Reading an antibody interface on a bacterial metal-binding protein

The surface at stake here is a mixed one: helices that carry acidic side chains beside small and greasy ones, bordered by loops that add more hydrophobic residues. It belongs to a metal-binding protein from bacteria, and the binder laid over it is an antibody Fv, a paired heavy and light variable domain. Both the structures and the verdicts below are computed from models of the two proteins together; nothing has been measured.

Target sequence: MDTSNPNGRSDDGKLPTVDPVSSDQPEIHGHEVMRMMVESGQAYDADSLQTAVIERFGVTARFCTCSASGMTAAELVVFLDQRGKLTPTDGGFTTTPDKICDH

Starting binder, heavy and light chains: VH: EVQLVESGGGVVQPGGSLRLSCVASGFTFSSYSMNWVRQAPGKGLEWVAFVSRDGKLKYYAESVRGRFTISRDDSKNTVFLQMDSLRPEDTAIYYCAKSSKTSRRFVSGYYLDHWGQGTLVTVSS VL: QSALTQPASVSGSPGQSITISCTGTTSDNVSLLFVSWYQQHPGKAPKAIIFDVNKRPSGISNRFSGSKFGNTASLTISGLQAEDEADYYCAANYNLLPGLFGGGTKVTVL

In silico complex, binder last:
């Protein structure tokens, strides 16, 4: 029986599978998350970014970069911060298009 | 002062149904996500279901997907677990547990800071 | 099945320190970003004793400490006492979900 959340949006009462050892789904590159942040135009705090990422990509989504894979949303955000990809603002933090271009 | 009190457990035959309730007090119920965690006799803890604080996100363990439904009624400070098509492997103590947030600069983590005393569900022929 | 591996049992004598390991999959160290630990005495509900790797909830003795190195989290109980005899579970986050539990470790005080 299919247990994944196929569209990654609000759950309509069906459960995506929570199986941390199964990773058959395609990983989402961190650039997609940064692009989401840029396109939204909003500042984020820790809770709102993590929630936005999960709402956009699904609770079972895994994330990657050129140098890391298999990350949860929270782990990706820590990775991006450590690489200088998140910029503090008066309302929280953002990213910028020039920080995305290093593929 | 935080209290979580489960009820609705009992003995039921395979294929039967039960509805568990968990009444919360001592905190602002609508501000927190809620969970059900079960423990089969002599076994470890298994997370079962989650409902977000606004009730819009619901997640389930694979073992119960399609059979169990979590819900909440903030006017009654109560979280529910509707259990249908029960199987012998669902026999367990069912705990209600409250999520609590811990934040780092750019990320939040969660843990189960308060637990009820559990209600026993026995599924037996 | 649990993605977190704990030893089935650990024992020590009163006054000693013991350590319980909790290991994630070797290919995915990131599952331990936020680790919590729960103590469960026989017949009782679990109780949180460590969250966010190494933080203690209010009322938890400083004899309990947590750490992480690589894909392994550790709970250390120093000055072991008879009341520490219990089952101990680690848990990791999976996004919003706080309860990805290890298999549990029975602590015996000799």
């Amino acid at each position: 029986m299919d247990t994944s959340n196929p569209n990654g949006r609000s759950d309509d009462g069906k459960l995506p599978t929570v199986d941390p050892v199964s990773s058959d789904q395609p990983e989402i590159h961190g650039h997609e998350v940064m692009r989401m942040m840029v396109e939204s135009g909003q500042a984020y705090d820790a809770d709102s970014l993590q929630t936005a990422v999960i709402e956009r990509f699904g609770v079972t989504a895994r994330f990657c970069t050129c140098s890391a894979s298999g990350m949860t949303a929270a782990e990706l955000v820590v990775f991006l911060d450590q690489r200088g990809k998140l910029t503090p603002t008066d309302g929280g933090f953002t990213t910028t298009p020039d920080k995305i271009c290093d593929h | 002062e935080v209290q979580l009190v489960e009820s609705g457990g009992g003995v039921v035959q395979p294929g039967g149904s039960l509805r568990l309730s968990c009444v919360a007090s001592g905190f602002t119920f609508s501000s927190y996500s809620m969970n059900w965690v079960r423990q089969a006799p002599g076994k470890g803890l298994e997370w079962v279901a989650f409902v977000s604080r606004d009730g819009k996100l619901k997640y389930y363990a694979e073992s119960v997907r399609g059979r169990f439904t979590i819900s909440r009624d903030d006017s009654k400070n109560t979280v529910f677990l509707q259990m249908d098509s029960l199987r012998p492997e669902d026999t367990a103590i069912y705990y209600c547990a409250k999520s609590s947030k811990t934040s780092r600069r750019f990320v939040s983590g969660y843990y189960l800071d308060h637990w009820g005393q559990g209600t026993l569900v026995t599924v037996s022929s | 099945q649990s993605a977190l591996t704990q030893p089935a049992s650990v024992s020590g004598s009163p006054g000693q320190s013991i350590t319980i390991s909790c290991t994630g999959t070797t290919s995915d160290n990131v599952s331990l970003l936020f680790v919590s630990w729960y103590q469960q005495h026989p017949g009782k509900a679990p109780k949180a004793i460590i969250f966010d790797v190494n933080k203690r909830p209010s009322g938890i003795s400083n004899r309990f400490s947590g750490s992480k190195f690589g894909n392994t989290a550790s709970l250390t109980i120093s000055g072991l006492q008879a009341e520490d005899e219990a089952d101990y579970y680690c848990a990791a986050n999976y996004n919003l979900l706080p309860g990805l539990f290890g298999g549990g470790t029975k602590v015996t005080v000799l």

Residues are numbered straight along each chain, not by an antibody scheme. On the target, the helices of this surface offer the acids D47, E55, E75 and D81 alongside A46, I54, A74, V77 and V78, while the loops bring L15, P20, V59, L86, P88 and F93. The starting complex cannot be modeled with confidence, so the contacts of its individual residues are unknown. Each candidate is made from the best sequence so far, called the parent sequence.

The first candidate combines heavy K58D in CDR-H2, heavy R105L and V107L in CDR-H3, and light Y94R in CDR-L3. What the four original residues touch is unclear. Together the substitutions are expected to hurt, and the parent sequence stays. The new complex has no trustworthy placement either, so no contact explains the drop. One plausible factor is charge: the heavy chain gives up two positive side chains and gains a negative one, facing a target surface with several acids.

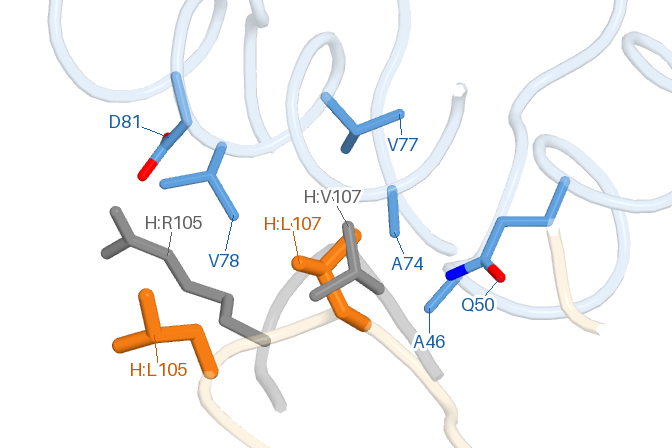
Heavy V107L and R105L in close-up, old side chains gray and new ones orange, with target residues A46, Q50, A74, V77, V78 and D81 in blue. These views use one predicted model apiece and draw its polar contacts as dashes; the text goes by what most predictions agree on, which may be fewer bonds.

Next come heavy Y59W in CDR-H2 and light D28G in CDR-L1, again at positions whose contacts cannot be assigned. This candidate is predicted to bind about as well as the parent sequence, which is kept. The modeling places neither new residue reliably. Swapping one large aromatic for another at heavy 59 is a modest change, which may be part of why little happens.

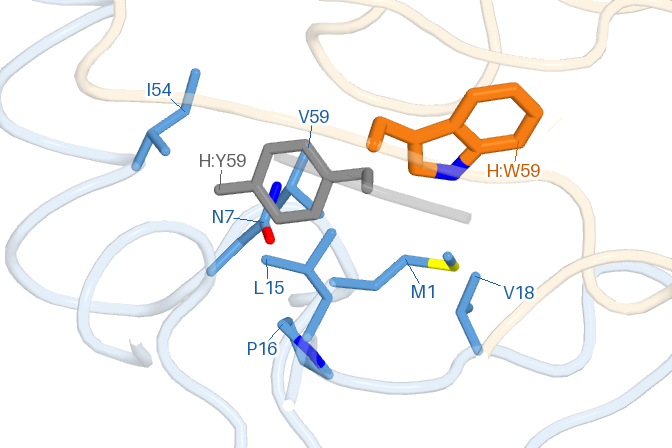
Close-up of heavy Y59W with target residues L15, P16, I54 and V59 among those drawn.

A single substitution follows in CDR-H3, heavy F106Y, which adds one hydroxyl to an aromatic ring. The contacts of F106 are not known at this stage. Predicted affinity is essentially unchanged, and the parent sequence carries on. With no dependable model, the most that can be said is that tyrosine keeps the ring and nearly the same size, which fits a neutral result.

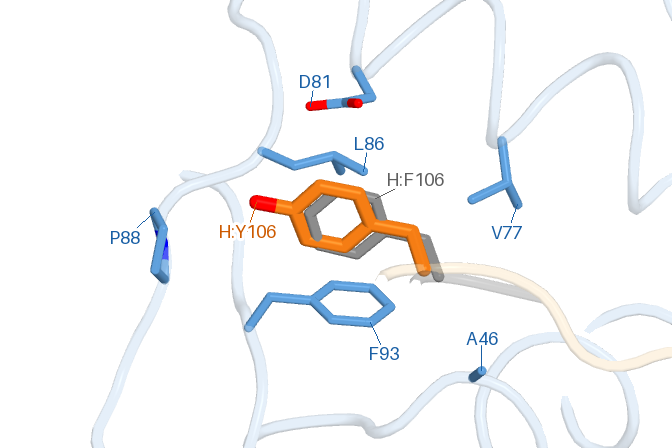
Close-up of heavy F106Y with target residues A46, V77, D81, L86, P88 and F93.

The same loop changes again in a candidate with heavy R105Q and F106D, joined by light Y94G and N95S in CDR-L3. The roles of the original residues remain unresolved. It is a poorer predicted binder than the parent sequence, which is retained. The new contacts are uncertain too. The set removes a positive charge and two aromatic rings and adds an acid, a likely handicap near acidic and greasy target residues, though the four effects cannot be separated.

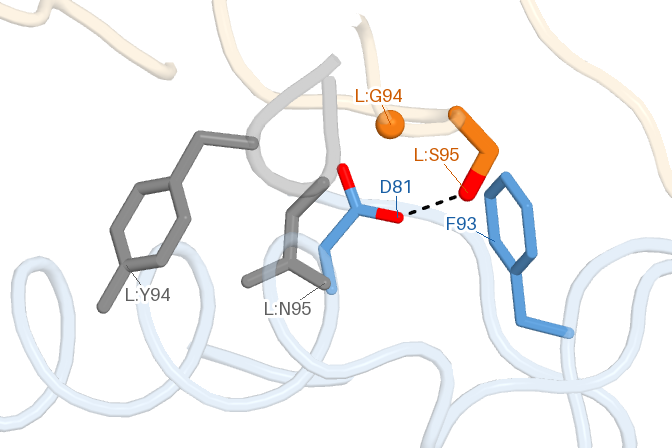
Close-up of light N95S and Y94G, the old binder laid onto the new pose, with target residues D81 and F93.

Heavy position 59 returns, this time as Y59P alone, still with no reliable contact to report for the tyrosine. The substitution is predicted to boost binding, and P59 enters the parent sequence. In the new model the proline only grazes target residues G13 and L15, too little to account for the gain. Proline does restrict a backbone, so a steadier CDR-H2 is a possible reason.

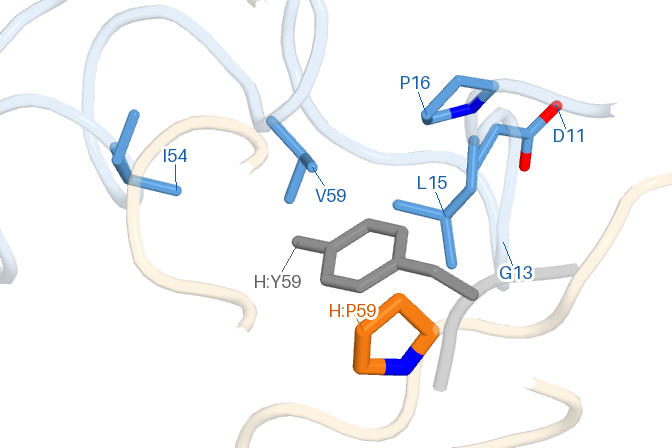
Close-up of heavy Y59P with target residues D11, G13, L15, P16, I54 and V59.

With P59 in place, the next candidate carries heavy L57P, also in CDR-H2, and light D28A. L57 now rests against target E55, while D28 makes no lasting contact. Predicted affinity decreases sharply, and the candidate is dropped. Neither new residue can be placed with confidence. The loss of leucine's flexible, greasy side chain at 57 may matter, but the pair was tested together, so the blame is not settled.

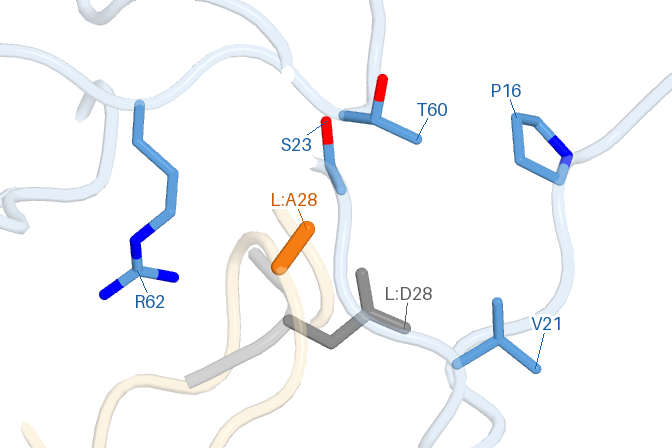
Close-up of light D28A with target residues P16, V21, S23, T60 and R62.

Two heavy-chain substitutions come next: D54Q in CDR-H2 and S108A in CDR-H3. D54 has no steady partner on the target, and S108 contributes a hydrogen bond from its backbone to Q50. The pair is expected to help by a wide margin, and both changes join the parent sequence. Q54 lightly meets E55, while A108 keeps the backbone bond and gains contact with A46 and D47. The binder also shifts: heavy F106 reaches P88 and heavy Y110 reaches D47, while heavy W47 and light L97 let go of L15. Removing an acid near E55 and a hydroxyl near A46 may both contribute, but the model does not divide the credit.

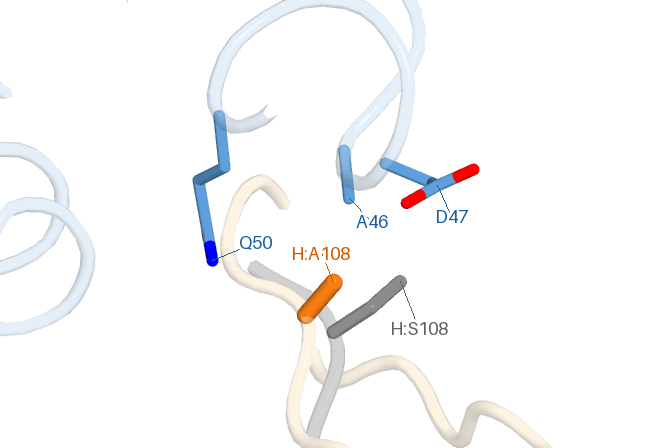
Close-up of heavy S108A with target residues A46, D47 and Q50.

The following candidate pairs heavy K101R in CDR-H3 with light L33F in CDR-L1. K101 forms a salt bridge with D47, and L33 lies against A74, E75 and V78. The result scores below the parent sequence in predicted binding, so neither substitution is kept. R101 preserves the contact and salt bridge with D47, whereas F33 touches only V78 in a shifted complex. The larger ring may fit less well among these residues, although two changes were made at once.

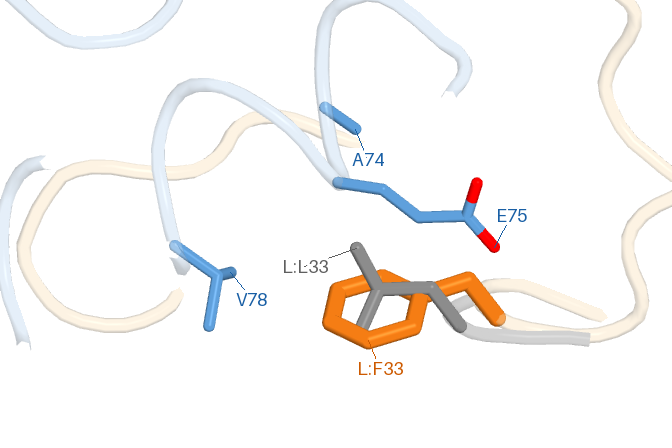
Close-up of light L33F with target residues A74, E75 and V78.

Light L33Y is a cleaner test, because it stands alone. The leucine it replaces touches A74, E75 and V78. Tyrosine is expected to hurt, and the parent sequence is unchanged. Y33 keeps only V78, the complex shifts, and the neighboring light S31 loses its hydrogen bond and contact with E75. A bulky, partly polar ring seems a poor replacement for a compact leucine here.

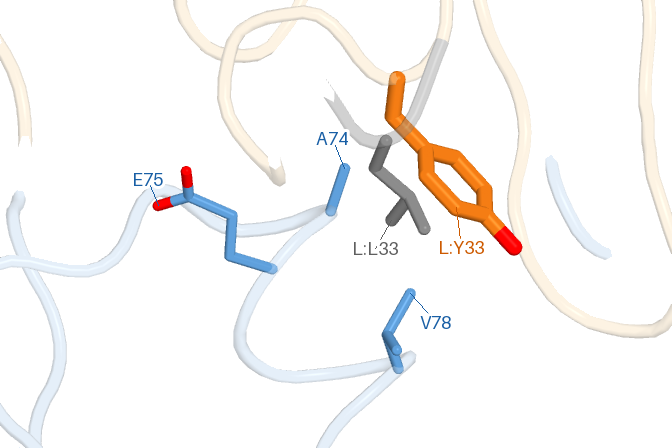
Close-up of light L33Y with target residues A74, E75 and V78.

A broader candidate brings heavy L57T and R105I together with light L96Y and L97V in CDR-L3. In the parent sequence, L57 touches E55, R105 forms a salt bridge with D81, light L96 covers Q50, T51 and I54, and light L97 meets V18 and V59. Binding is predicted to diminish severely, and nothing is carried forward. The new complex is not reliably placed. Isoleucine cannot supply the charge that R105 offers D81, one likely cost among four entangled changes.

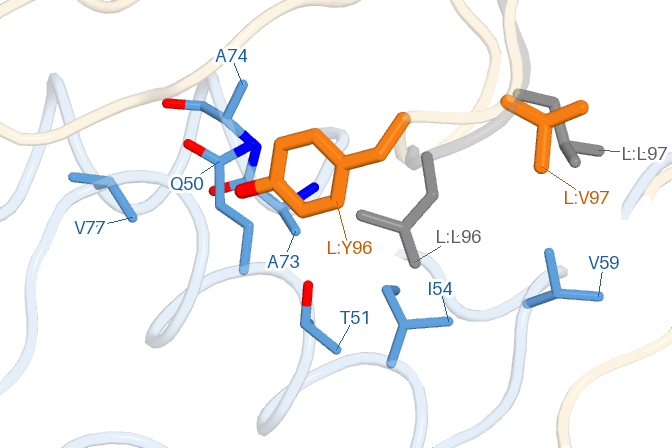
Close-up of light L96Y and L97V, the variant laid onto the earlier design's pose, with target residues Q50, T51, I54, V59, A73, A74 and V77.

Another set of four consists of heavy L57H and V107N with light L33I and Y94T. L57 sits on E55, V107 on A74, V77 and V78, and light L33 on A74, E75 and V78; light Y94 touches T60 and hydrogen-bonds to its backbone. This is a far poorer predicted binder, and the parent sequence remains. No new contact is dependable. Placing polar asparagine where valine met A74, V77 and V78 is a reasonable suspect, but not an isolated one.

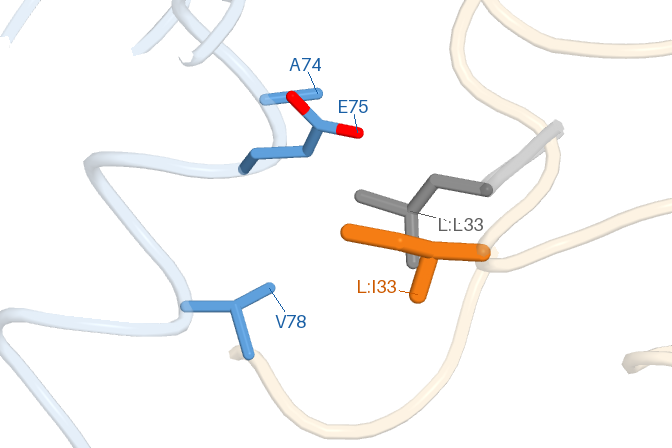
Close-up of light L33I with target residues A74, E75 and V78.

Only the light chain changes in the next candidate, L33F/L96Q. The two leucines hold adjoining parts of the helical surface, L33 on A74, E75 and V78 and L96 on Q50, T51 and I54. Predicted affinity falls steeply, and both leucines stay. The model gives no firm placement for the replacements. Glutamine is more polar than leucine and so less suited to I54, which may add to whatever phenylalanine costs at 33.

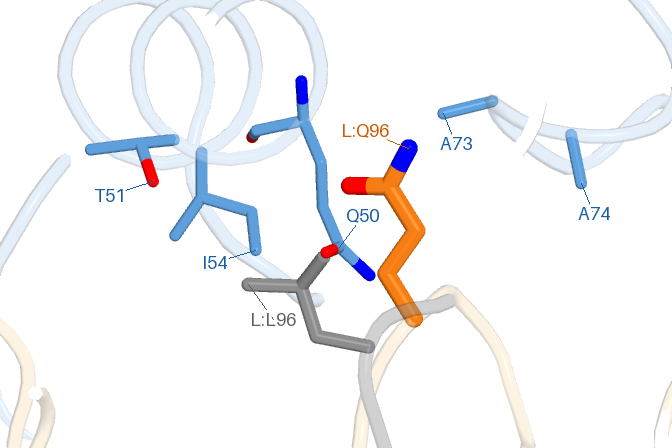
Close-up of light L96Q with target residues Q50, T51, I54, A73 and A74.

Heavy Y110R in CDR-H3 is then combined with light L33N. Y110 touches D47 and hydrogen-bonds to it, and L33 has the same three neighbors as before. The candidate scores far below the parent sequence in predicted binding and is set aside. Arginine might look attractive beside an acid, yet no confident contact with D47 appears. Polar asparagine in place of L33 could be costly by itself, so the pair says little about R110 alone.

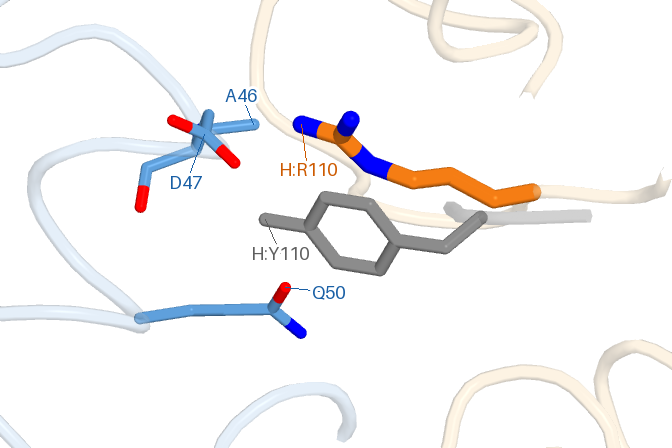
Close-up of heavy Y110R with target residues A46, D47 and Q50.

Four substitutions arrive together in heavy S103I/F106Y and light Y94N/L97M. S103 just reaches A46; F106 lies against D81, L86, P88 and F93; light Y94 touches T60 and bonds to its backbone; light L97 meets V18 and V59. This is a better predicted binder, and all four changes enter the parent sequence. I103 now makes fuller contact with A46, Y106 keeps D81, L86 and F93 but not P88, N94 hydrogen-bonds to R62, and M97 has only a faint touch on V59. The complex shifts, and Y110 no longer lies against D47. Greasy I103 beside A46 is one sensible contributor, but the gain belongs to the group.

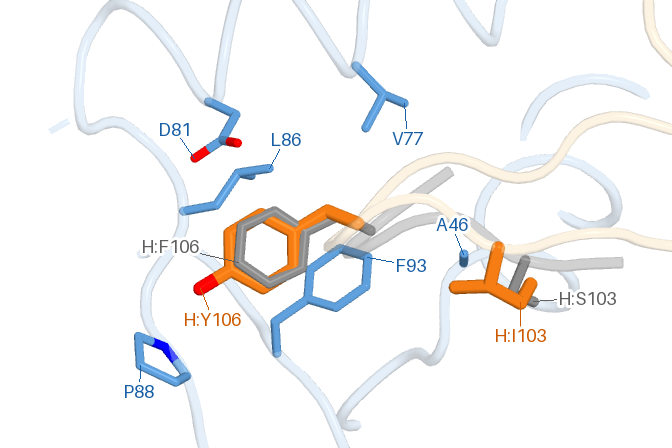
Close-up of heavy F106Y and S103I with target residues A46, V77, D81, L86, P88 and F93.

Proline is tried at two positions at once in heavy R105P and light L96P. The arginine holds its salt bridge with D81, and the leucine covers Q50, T51 and I54. Together they are expected to hurt badly, and the parent sequence is kept. No reliable contacts replace the old ones. Proline has neither arginine's charge nor leucine's reach, so both swaps could plausibly contribute.

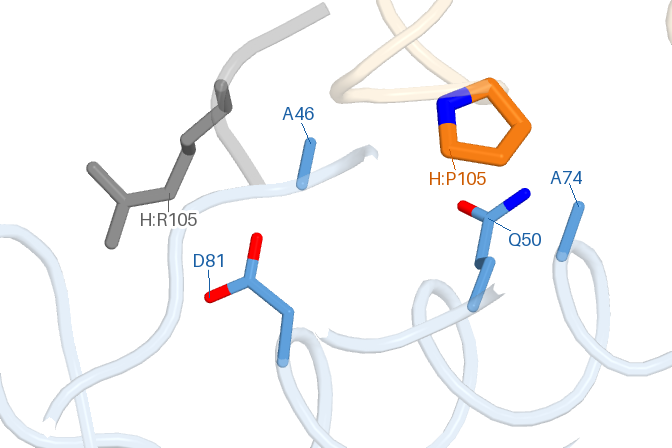
Close-up of heavy R105P, the variant laid onto the earlier design's pose, with target residues A46, Q50, A74 and D81.

The light-chain leucines change again as L33V/L96D, with L33 still on A74, E75 and V78 and L96 on Q50, T51 and I54. Predicted binding drops by a large margin, and the candidate goes no further. Neither replacement is placed with confidence. Aspartate puts a charge where a greasy side chain met I54, a probable penalty, though the smaller valine changes at the same time.

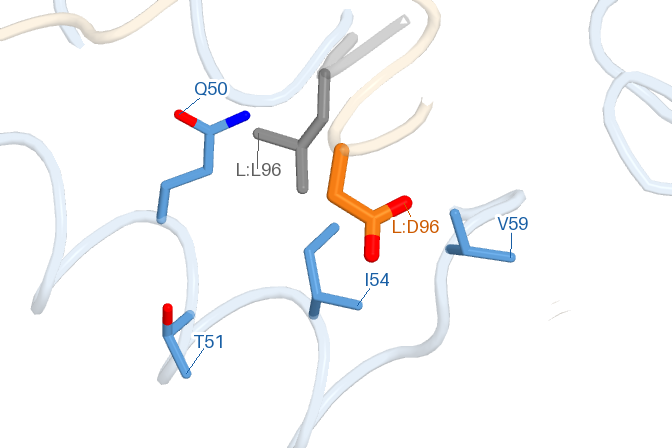
Close-up of light L96D with target residues Q50, T51, I54 and V59.

Heavy L57Y tests CDR-H2 by itself. In this parent sequence, L57 touches I54, E55 and V59. Tyrosine is a much poorer predicted binder, and leucine stays. This happens even though Y57 keeps I54 and E55 and gains a hydrogen bond to the backbone of I54. It loses V59, which light M97 picks up as the complex shifts. These contacts do not explain so large a drop; the ring's extra bulk is only a possibility.

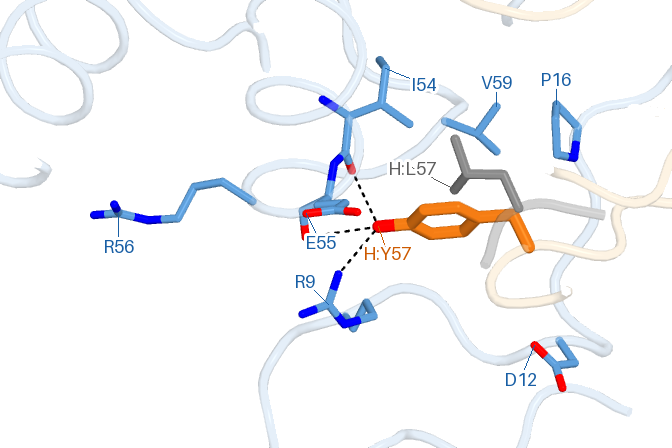
Close-up of heavy L57Y with target residues R9, D12, P16, I54, E55, R56 and V59.

Heavy R105H is paired with light L96T. R105 bridges to D81, and L96 lies on Q50, T51 and I54. The two substitutions are predicted to diminish binding greatly, leaving the parent sequence as it was. H105 has only a glancing contact with D81, T96 has a similarly weak one with V59, and the binder settles in a different arrangement. Histidine is usually less positively charged than arginine, and threonine is smaller and more polar than leucine, so both anchors probably weaken.

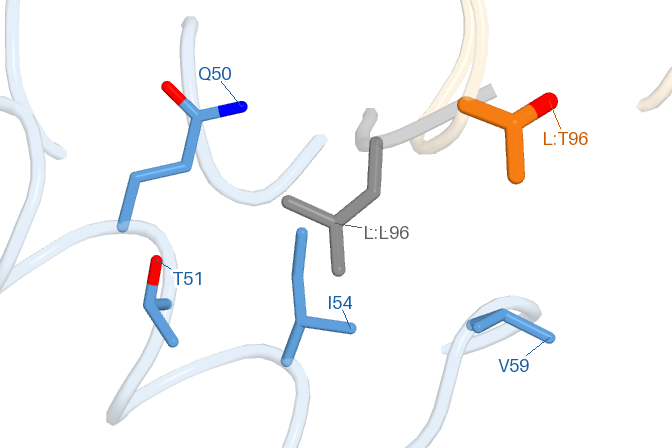
Close-up of light L96T with target residues Q50, T51, I54 and V59.

The best design overall is therefore the parent sequence that emerged from heavy S103I/F106Y with light Y94N/L97M, built on heavy Y59P and then D54Q/S108A. It is predicted to bind far better than the starting antibody, and its modeled interface is confident.

Final binder, heavy and light chains: VH: EVQLVESGGGVVQPGGSLRLSCVASGFTFSSYSMNWVRQAPGKGLEWVAFVSRQGKLKPYAESVRGRFTISRDDSKNTVFLQMDSLRPEDTAIYYCAKSSKTIRRYVAGYYLDHWGQGTLVTVSS VL: QSALTQPASVSGSPGQSITISCTGTTSDNVSLLFVSWYQQHPGKAPKAIIFDVNKRPSGISNRFSGSKFGNTASLTISGLQAEDEADYYCAANNNLMPGLFGGGTKVTVL

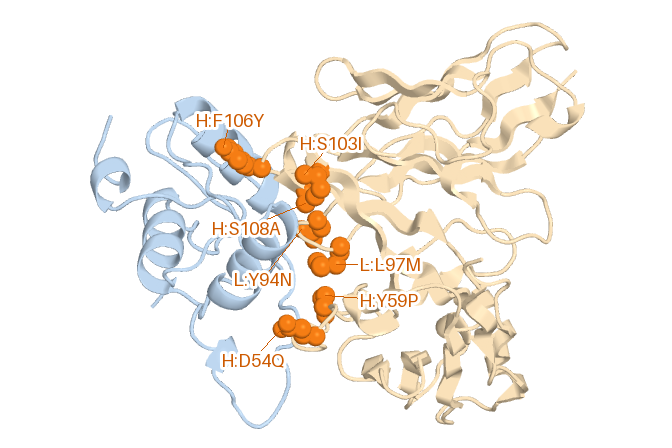
The whole final complex, target pale blue and binder pale orange, with the side chains that differ from the start shown as orange spheres.

What this target wants, as far as the predictions go, is positive charge at its acids and compact, greasy side chains between them. Heavy R105 pairs with D81, and every candidate that replaces it, whether with a greasy, polar or less charged residue, is predicted to do worse, though always alongside other changes. Heavy K101 and R53 both form salt bridges with D47. Arginine at 101 preserves that bridge, so its own effect remains open.

Leucine is favored at three positions. At heavy 57, tyrosine alone is strongly disfavored, and proline, threonine and histidine appear only in losing combinations. At light 33, tyrosine alone is unfavorable, and no combination with another residue there succeeds. At light 96, polar, charged, aromatic and proline replacements all accompany large predicted losses, but never in isolation. Heavy V107 suits the greasy patch of A74, V77 and V78, with the same caution about combined changes.

Heavy P59 is the one gain that a single substitution isolates. Small A108 and greasy I103 suit the area around A46, and an aromatic at heavy 106 suits L86 and F93, but their individual shares are unknown. On the light chain, N94 bonds to R62, N95 reaches the backbone of V59, A61 and A73, and S31 bonds to E75, so modest polar side chains have a place at this edge. The predictions favor keeping these anchors, avoiding bulk at light 33 and polar replacements at light 96, and testing paired changes singly before trusting either one.